How can a small helical protein grip a surface where charged and greasy side chains lie side by side? Covering nonpolar groups is favorable, but covering a charge costs it the surrounding water, so the binder has to match both shape and chemistry. The target is a DinB-like domain-containing protein from Ktedonobacterales, and the binder is a 63-residue minibinder.

Target sequence: MVTERQALLQRYSQAYDEVRQALETFPRQAWHFKPAPHEWSIHEIIIHLADAEANGFIRIRKAIAEPGSTVGLYDQEQFAEQLHYPEQSPEDALNLFSLLRLTTYQLLTLLPESSWRNTVKHPENGELSLDDLLQTYTEHTLVHIAQMRNNVQLWEAQRNA

Starting binder: MKKKLSNKEVRKIVRRSYDLILTEGEEDPTYALEVAKAEAVEEYGLSPEEAEEFKRRMYKVYD

Predicted complex (target, then binder):
Amino acid sequence: MVTERQALLQRYSQAYDEVRQALETFPRQAWHFKPAPHEWSIHEIIIHLADAEANGFIRIRKAIAEPGSTVGLYDQEQFAEQLHYPEQSPEDALNLFSLLRLTTYQLLTLLPESSWRNTVKHPENGELSLDDLLQTYTEHTLVHIAQMRNNVQLWEAQRNA
Amino acid sequence: MKKKLSNKEVRKIVRRSYDLILTEGEEDPTYALEVAKAEAVEEYGLSPEEAEEFKRRMYKVYD
């Protein structure tokens, strides 16, 4: 019988393949379309996935190695604005995301049950367990795939004008 | 209207779309998200403008 954590771990581990599969269905012409001036394009979402994953990579490792420690805030809008997302390589970002996710997944499979109650302190979200972090980063990929698909739908709609 | 939903409430709504995929067999993440959004509009009484703002917030609440 598969536990809820085992189901989440399976989804967590499949995220890179799910992102790649979704991207294969999106016309490349749609990748630079922004739904509104302050909303991200698919290109920018891809870069964001890598940066967000790097933050999760460290947060998860701190929960394991430094339980009770505080994790930093991550201002995703400032990252997107200041780090030149449109000029960065989506392929490099996808490769980085893949390795960050893979190595974190492998680490999570080694843990004894007791580690899953370890926590970190998030300045805005409060105390987060390792189970909370797994849930968070599993859901994070899902919502951004949905965001990218929504961008394509809006781009397709505008082409008939 | 920006302060109508807490970040916790936004994540709960997103979790509903994830539950549709994981536990109720929905295979289309875009449809699952639209279902969760429609449920939230009714539950929280969101105007169309608030519903669009919720959609943008939902993409940001995990970061």

All structures and binding outcomes here come from computation, and none was measured. Every edit is to the binder, and each variant is compared with the parent, the best design so far. At the start, the model cannot place the binder on the target with confidence.

## Variant 1: positions 14, 22 and 56

What does V14K+L22F+R56K do? It changes two nonpolar residues in the binder's first helix and an arginine in its third, none with known contacts. The variant is predicted to bind worse and is dropped. It also lacks a reliable pose, so contacts cannot explain the loss.

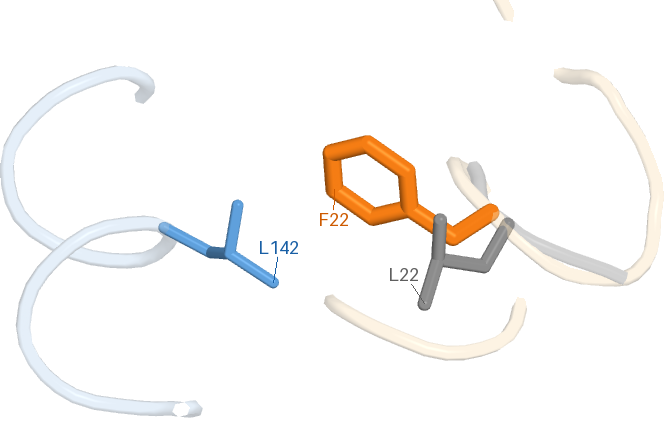
L22F near target L142, with the old binder laid onto the new pose and, as in all close-ups, the old side chain gray, the new one orange and target residues blue. Here and below, any dashes link polar atoms that lie close in one sampled model; some don't hold up in repeat predictions, and the text doesn't count them.

## Variant 2: position 14

What happens with V14I alone, which lengthens a first-helix side chain by one carbon? Predicted binding is about the same, and the parent stays. The binder still has no settled place on the target.

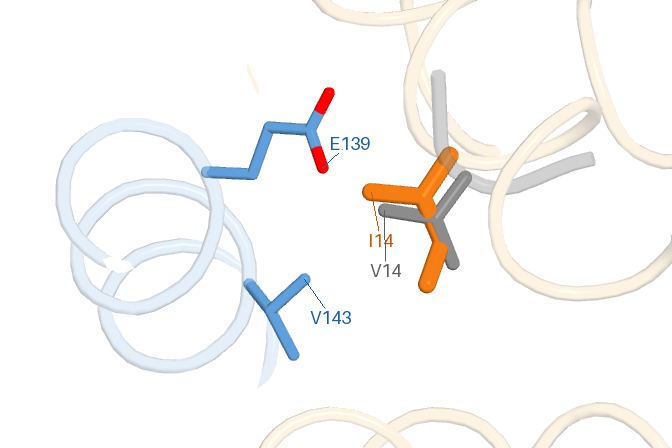
V14I with target E139 and V143.

## Variant 3: positions 22, 58 and 59

How does L22M+M58I+Y59F fare? It reshapes nonpolar side chains in the first and third helices and removes a tyrosine hydroxyl. The prediction hardly moves, the pose remains uncertain, and the edits are not kept.

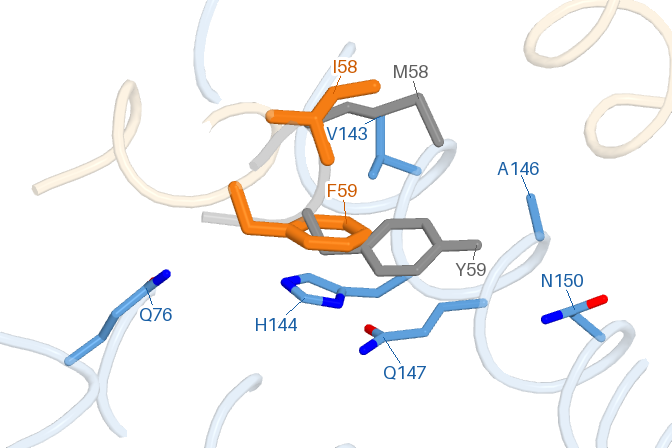
Y59F and M58I with target residues including V143, A146 and Q147.

## Variant 4: positions 29, 60 and 62

What follows from P29T+K60L+Y62A? These edits remove a proline from the second helix, a charge from the third and an aromatic ring from the tail. The variant is predicted to bind about as well as the parent, which stays. With neither design reliably placed, this says little about what these positions could contribute.

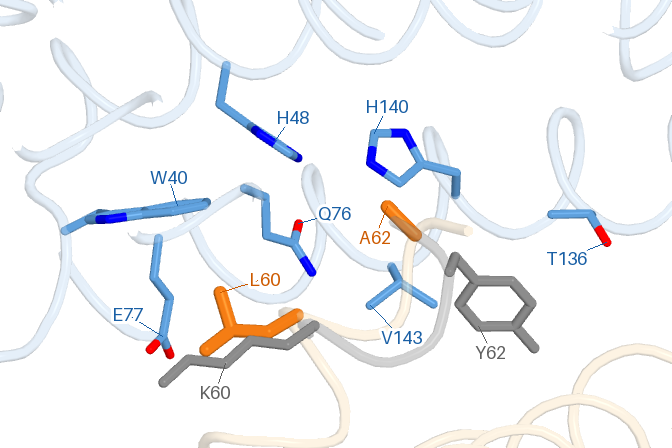
Y62A and K60L with target residues including Q76, T136 and H140.

## Variant 5: positions 4, 23 and 57

What is the effect of K4V+T23A+R57Q? It removes positive charges from the opening loop and third helix and puts alanine in the first helix, again at positions with no known contacts.

This variant is predicted to bind far better and becomes the parent. The binder now takes up a defined pose, yet none of the new residues touches the target steadily. The effect may be indirect, since alanine favors helices more than threonine does, but no edit can be singled out.

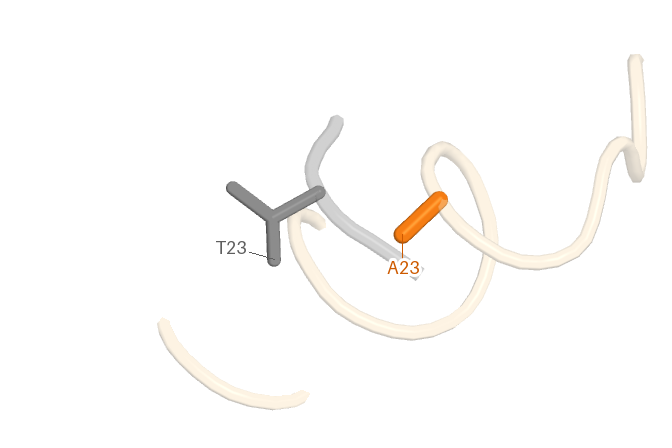
T23A, with no target residue close enough to be drawn.

## Variant 6: positions 2, 14, 18 and 22

What comes of K2L+V14I+Y18F+L22W? Binder K2 makes no steady contact. Along the first helix, V14 grazes target V143, Y18 rests on target R11 and L142, and L22 only brushes target R11.

Predicted binding is far better, and all four edits carry forward. F18 lies against target E139, L142 and V143, while W22 covers target L8, R11 and L142. L2 and I14 behave like their predecessors. Salt bridges also form from binder R15 to target D132 and from binder E27 to target R11. The rings probably cover the nonpolar patch more fully, though the credit belongs to the set.

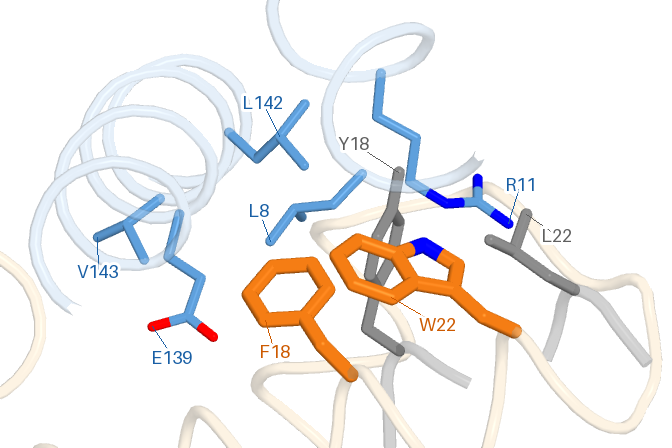
Y18F and L22W with target L8, R11, E139, L142 and V143.

## Variant 7: positions 22, 55, 60 and 63

Where does W22M+K55L+K60F+D63L lead? W22 covers target L8, R11 and L142. In the third helix, K55 hydrogen-bonds to target N150 and K60 has a backbone hydrogen bond with target Q76. The terminal D63 rests on target Y74 and Q76.

The variant is predicted to bind far worse and is discarded. M22 reaches only target L8, L55 loses its contact, and the salt bridges to target D132 and R11 disappear. F60 adds packing on target W40, and L63 meets target A52, Y74, Y137 and H140. New nonpolar contacts at the tail apparently cannot offset the losses elsewhere.

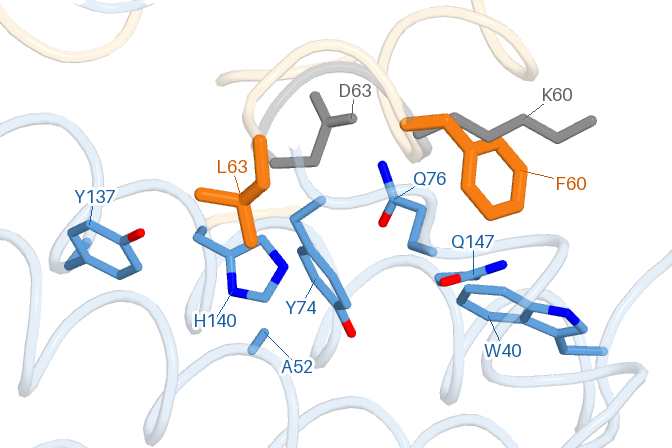
D63L and K60F with target residues including W40, Y74, Q76 and H140.

## Variant 8: positions 15, 58 and 59

What does R15G+M58P+Y59R change? In the first helix, R15 forms salt bridges with target D132 and E139, hydrogen-bonds to T136 and leans on Q135. In the third, M58 skims target V143 and Y59 rests on target Q147.

The model predicts far worse binding, so the parent stays. No reliable pose survives. Losing the arginine's network is one plausible cause, and glycine and proline both tend to destabilize helices.

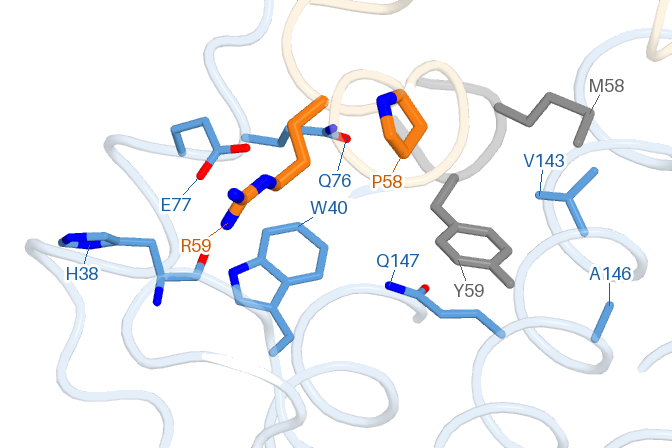
Y59R and M58P, with the variant laid onto the earlier design's pose, near target residues including V143, A146 and Q147.

## Variant 9: positions 18, 23, 30 and 33

How does the binder respond to F18Y+A23T+T30S+L33T? The first two edits restore starting residues: F18 sits on target E139, L142 and V143, while A23 has no steady contact. In the second helix, T30 grazes target A146 and R149, and L33 covers target V143 and A146.

It is predicted to bind far worse, and the edits are dropped. The pose is uncertain again. Hydroxyls at 18 and 33 may suit the nonpolar patch poorly, but undoing T23A could also matter.

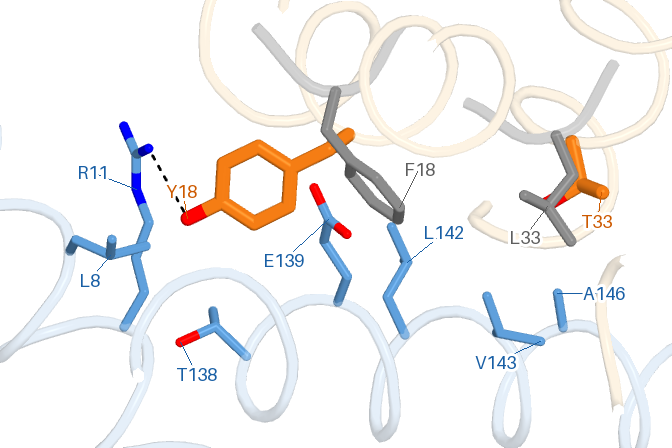
F18Y and L33T with target residues including E139, L142, V143 and A146.

## Variant 10: positions 15, 22, 27 and 59

What happens with R15F+W22F+E27L+Y59L? Binder R15 pairs with target D132 and E139, and E27, in the loop after the first helix, pairs with target R11. W22 covers target L8, R11 and L142, and Y59 rests on target Q147.

Far worse binding is predicted, and the parent is retained. F15 and L27 still touch the target but cannot form salt bridges. F22 misses target L8, while L59 keeps Q147. Binder P29 also leaves target I145, and K55 loses target N150. The lost charge pairs are a likely cause, though these edits are not separated.

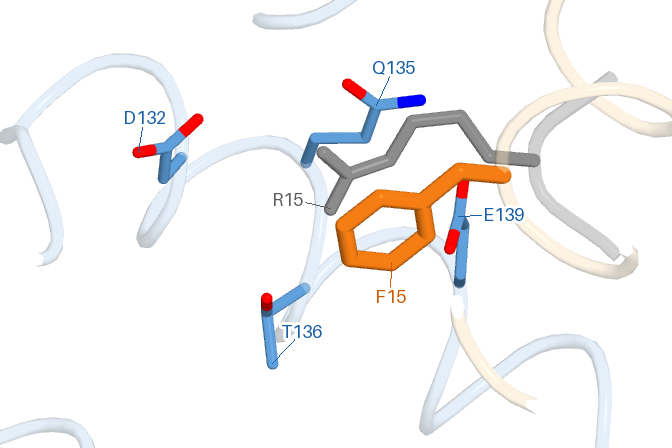
R15F with target D132, Q135, T136 and E139.

## Variant 11: position 15

What does R15Y do by itself? It puts a ring with a hydroxyl in place of the arginine that engages target D132, Q135, T136 and E139.

The variant is predicted to bind far worse and is set aside. Y15 lies against target Q135 and E139 with no salt bridge or hydrogen bond. Binder W22 and P29 slip off target L142 and I145, respectively, although D63 gains a backbone hydrogen bond with target H122. This single edit suggests that the acidic patch needs a positive partner, which may also steady the neighboring packing.

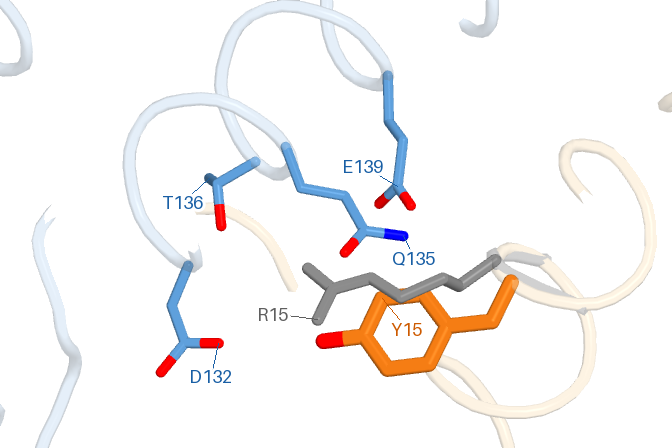
R15Y with target D132, Q135, T136 and E139.

## Variant 12: position 53

What about E53H, which removes a third-helix negative charge that has no steady target contact? Predicted binding is better, and this becomes the parent. H53 makes no steady contact either, but binder R56 now packs against target E39 and forms a salt bridge with it, while W22 loses target L142. E53 sits about one helical turn from R56, so removing its charge may free the arginine to face the target.

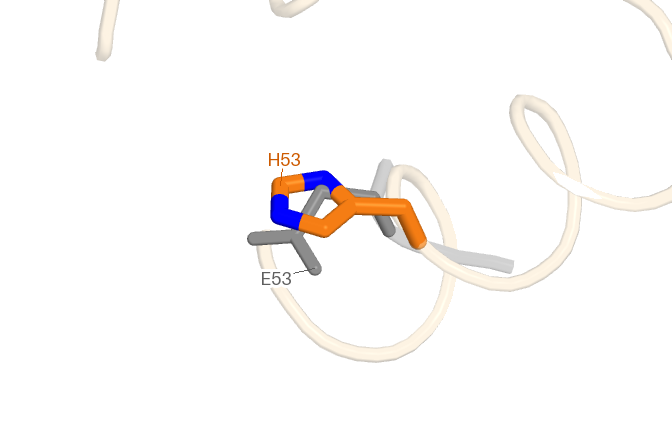
E53H, with no target residue near enough to be drawn.

## Variant 13: positions 20, 42 and 55

How does L20F+E42K+K55Q compare? L20 in the first helix and E42 in the second have no steady target contacts, while K55 hydrogen-bonds to target N150.

The variant is predicted to bind better and takes over as parent. None of the new residues contacts the target steadily. Binder R56 picks up the hydrogen bond to target N150, keeping its salt bridge with E39 but losing the packing there. This handover may help, though the contacts do not clearly explain the gain.

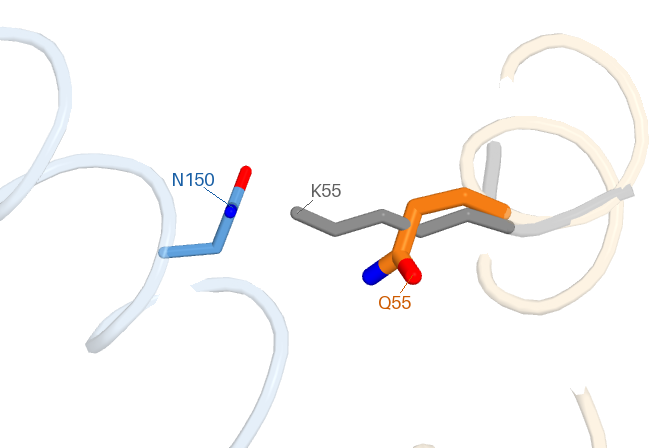
K55Q with target N150.

## Variant 14: position 15

What does R15W bring? In this parent, R15 leans on target Q135, hydrogen-bonds to T136 and forms a salt bridge with E139.

The model predicts worse binding, so arginine stays. W15 lies against target D132 and Q135 and hydrogen-bonds to Q135, but loses T136 and E139. Binder R56 regains its packing on target E39. Tryptophan's hydrogen bond seems an incomplete substitute for a charge pair.

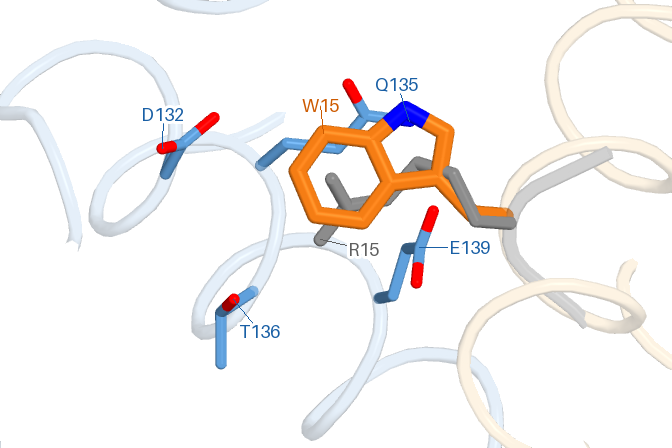
R15W with target D132, Q135, T136 and E139.

## Variant 15: positions 15, 18, 19 and 29

What results from R15M+F18L+D19N+P29S? R15 engages target Q135, T136 and E139, and F18 covers target E139, L142 and V143. D19 hydrogen-bonds to target Q135, and P29 rests on target L142 and I145.

This variant is predicted to bind far worse and is not kept. M15 touches only target Q135, L18 loses V143, N19 merely brushes E4, and S29 loses I145. Hydrogen bonds to target N125, Q76 and R59 also vanish. Gains elsewhere, including a hydrogen bond from binder T30 to target R149, apparently cannot make up for the lost charge pair and thinner packing.

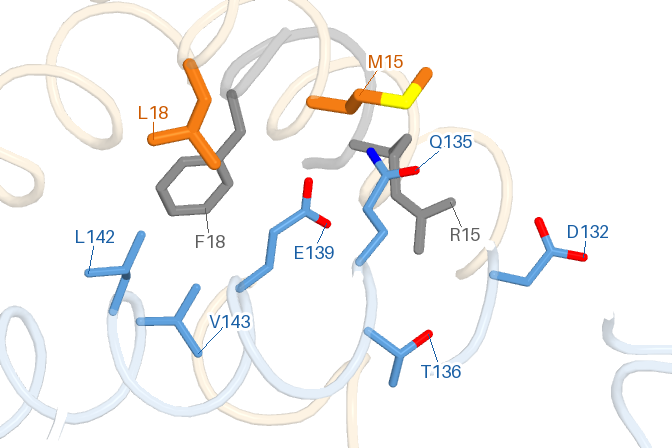
R15M and F18L with target residues including Q135, E139, L142 and V143.

## Variant 16: position 11

What is the effect of R11K, where the binder's own R11, in the first helix, hydrogen-bonds to target N125? Predicted binding is essentially unchanged, and the parent stays. K11 makes the same hydrogen bond, suggesting that either long, basic side chain can serve.

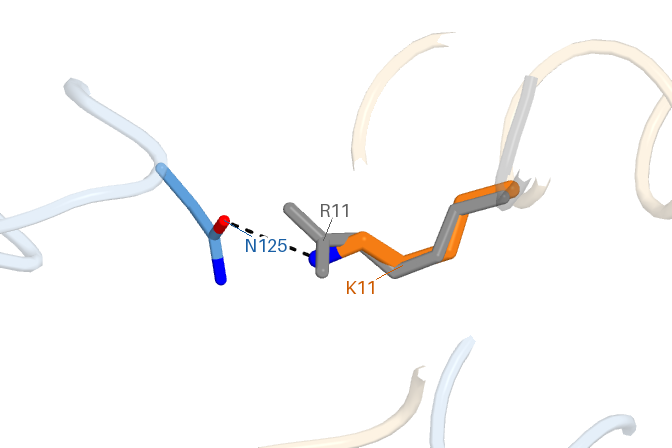
Binder R11K with target N125.

## What this target wants from a binder

The best design is variant 13, which combines the edits of variants 5, 6, 12 and 13. It is predicted to bind far better than the start, and its interface is modelled with confidence.

Final binder: MLKVLSNKEVRKIIRRSFDFIWAEGEEDPTYALEVAKAEAVKEYGLSPEEAEHFQRQMYKVYD

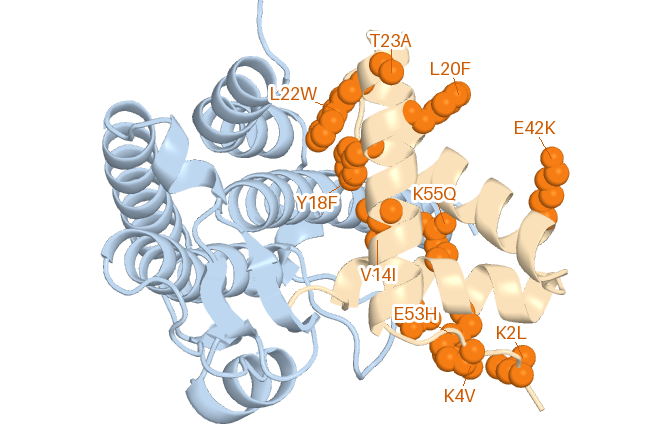
The final complex, with the target pale blue, the binder pale orange and side chains that differ from the start as orange spheres.

The predictions favor a nonpolar center surrounded by matched polar groups. Binder F18, P29 and L33 together cover target L142, V143, I145 and A146, and W22 lies against target L8, R11 and Q135. Large rings at 18 and 22 look preferable, although they were only tested alongside other edits.

The clearest preference is for arginine at binder position 15, facing target T136 and E139. Every variant that replaces it, including the single edits to tyrosine and tryptophan, is predicted to bind worse. Around the rim, binder E27 and D28 pair with target R11 and R149, and binder R56 reaches target E39 and N150, helped perhaps by removing the acid at 53. Binder D19 hydrogen-bonds to target Q135, and position 11 accepts arginine or lysine opposite target N125.

Near the binder's end, Y59 rests on target Q147 and N150, and Y62 on target T136, E139, H140 and V143. Binder K60 and D63 add backbone hydrogen bonds with target Q76 and R59, though D63 sits near the like charge of target E124.

The predictions argue against trading salt bridges for greasy contacts, shrinking the central side chains or making them polar, and putting glycine or proline in the middle of a helix's contact face. They also favor attention to positions with no steady target contact, since edits there accompany several of the predicted gains.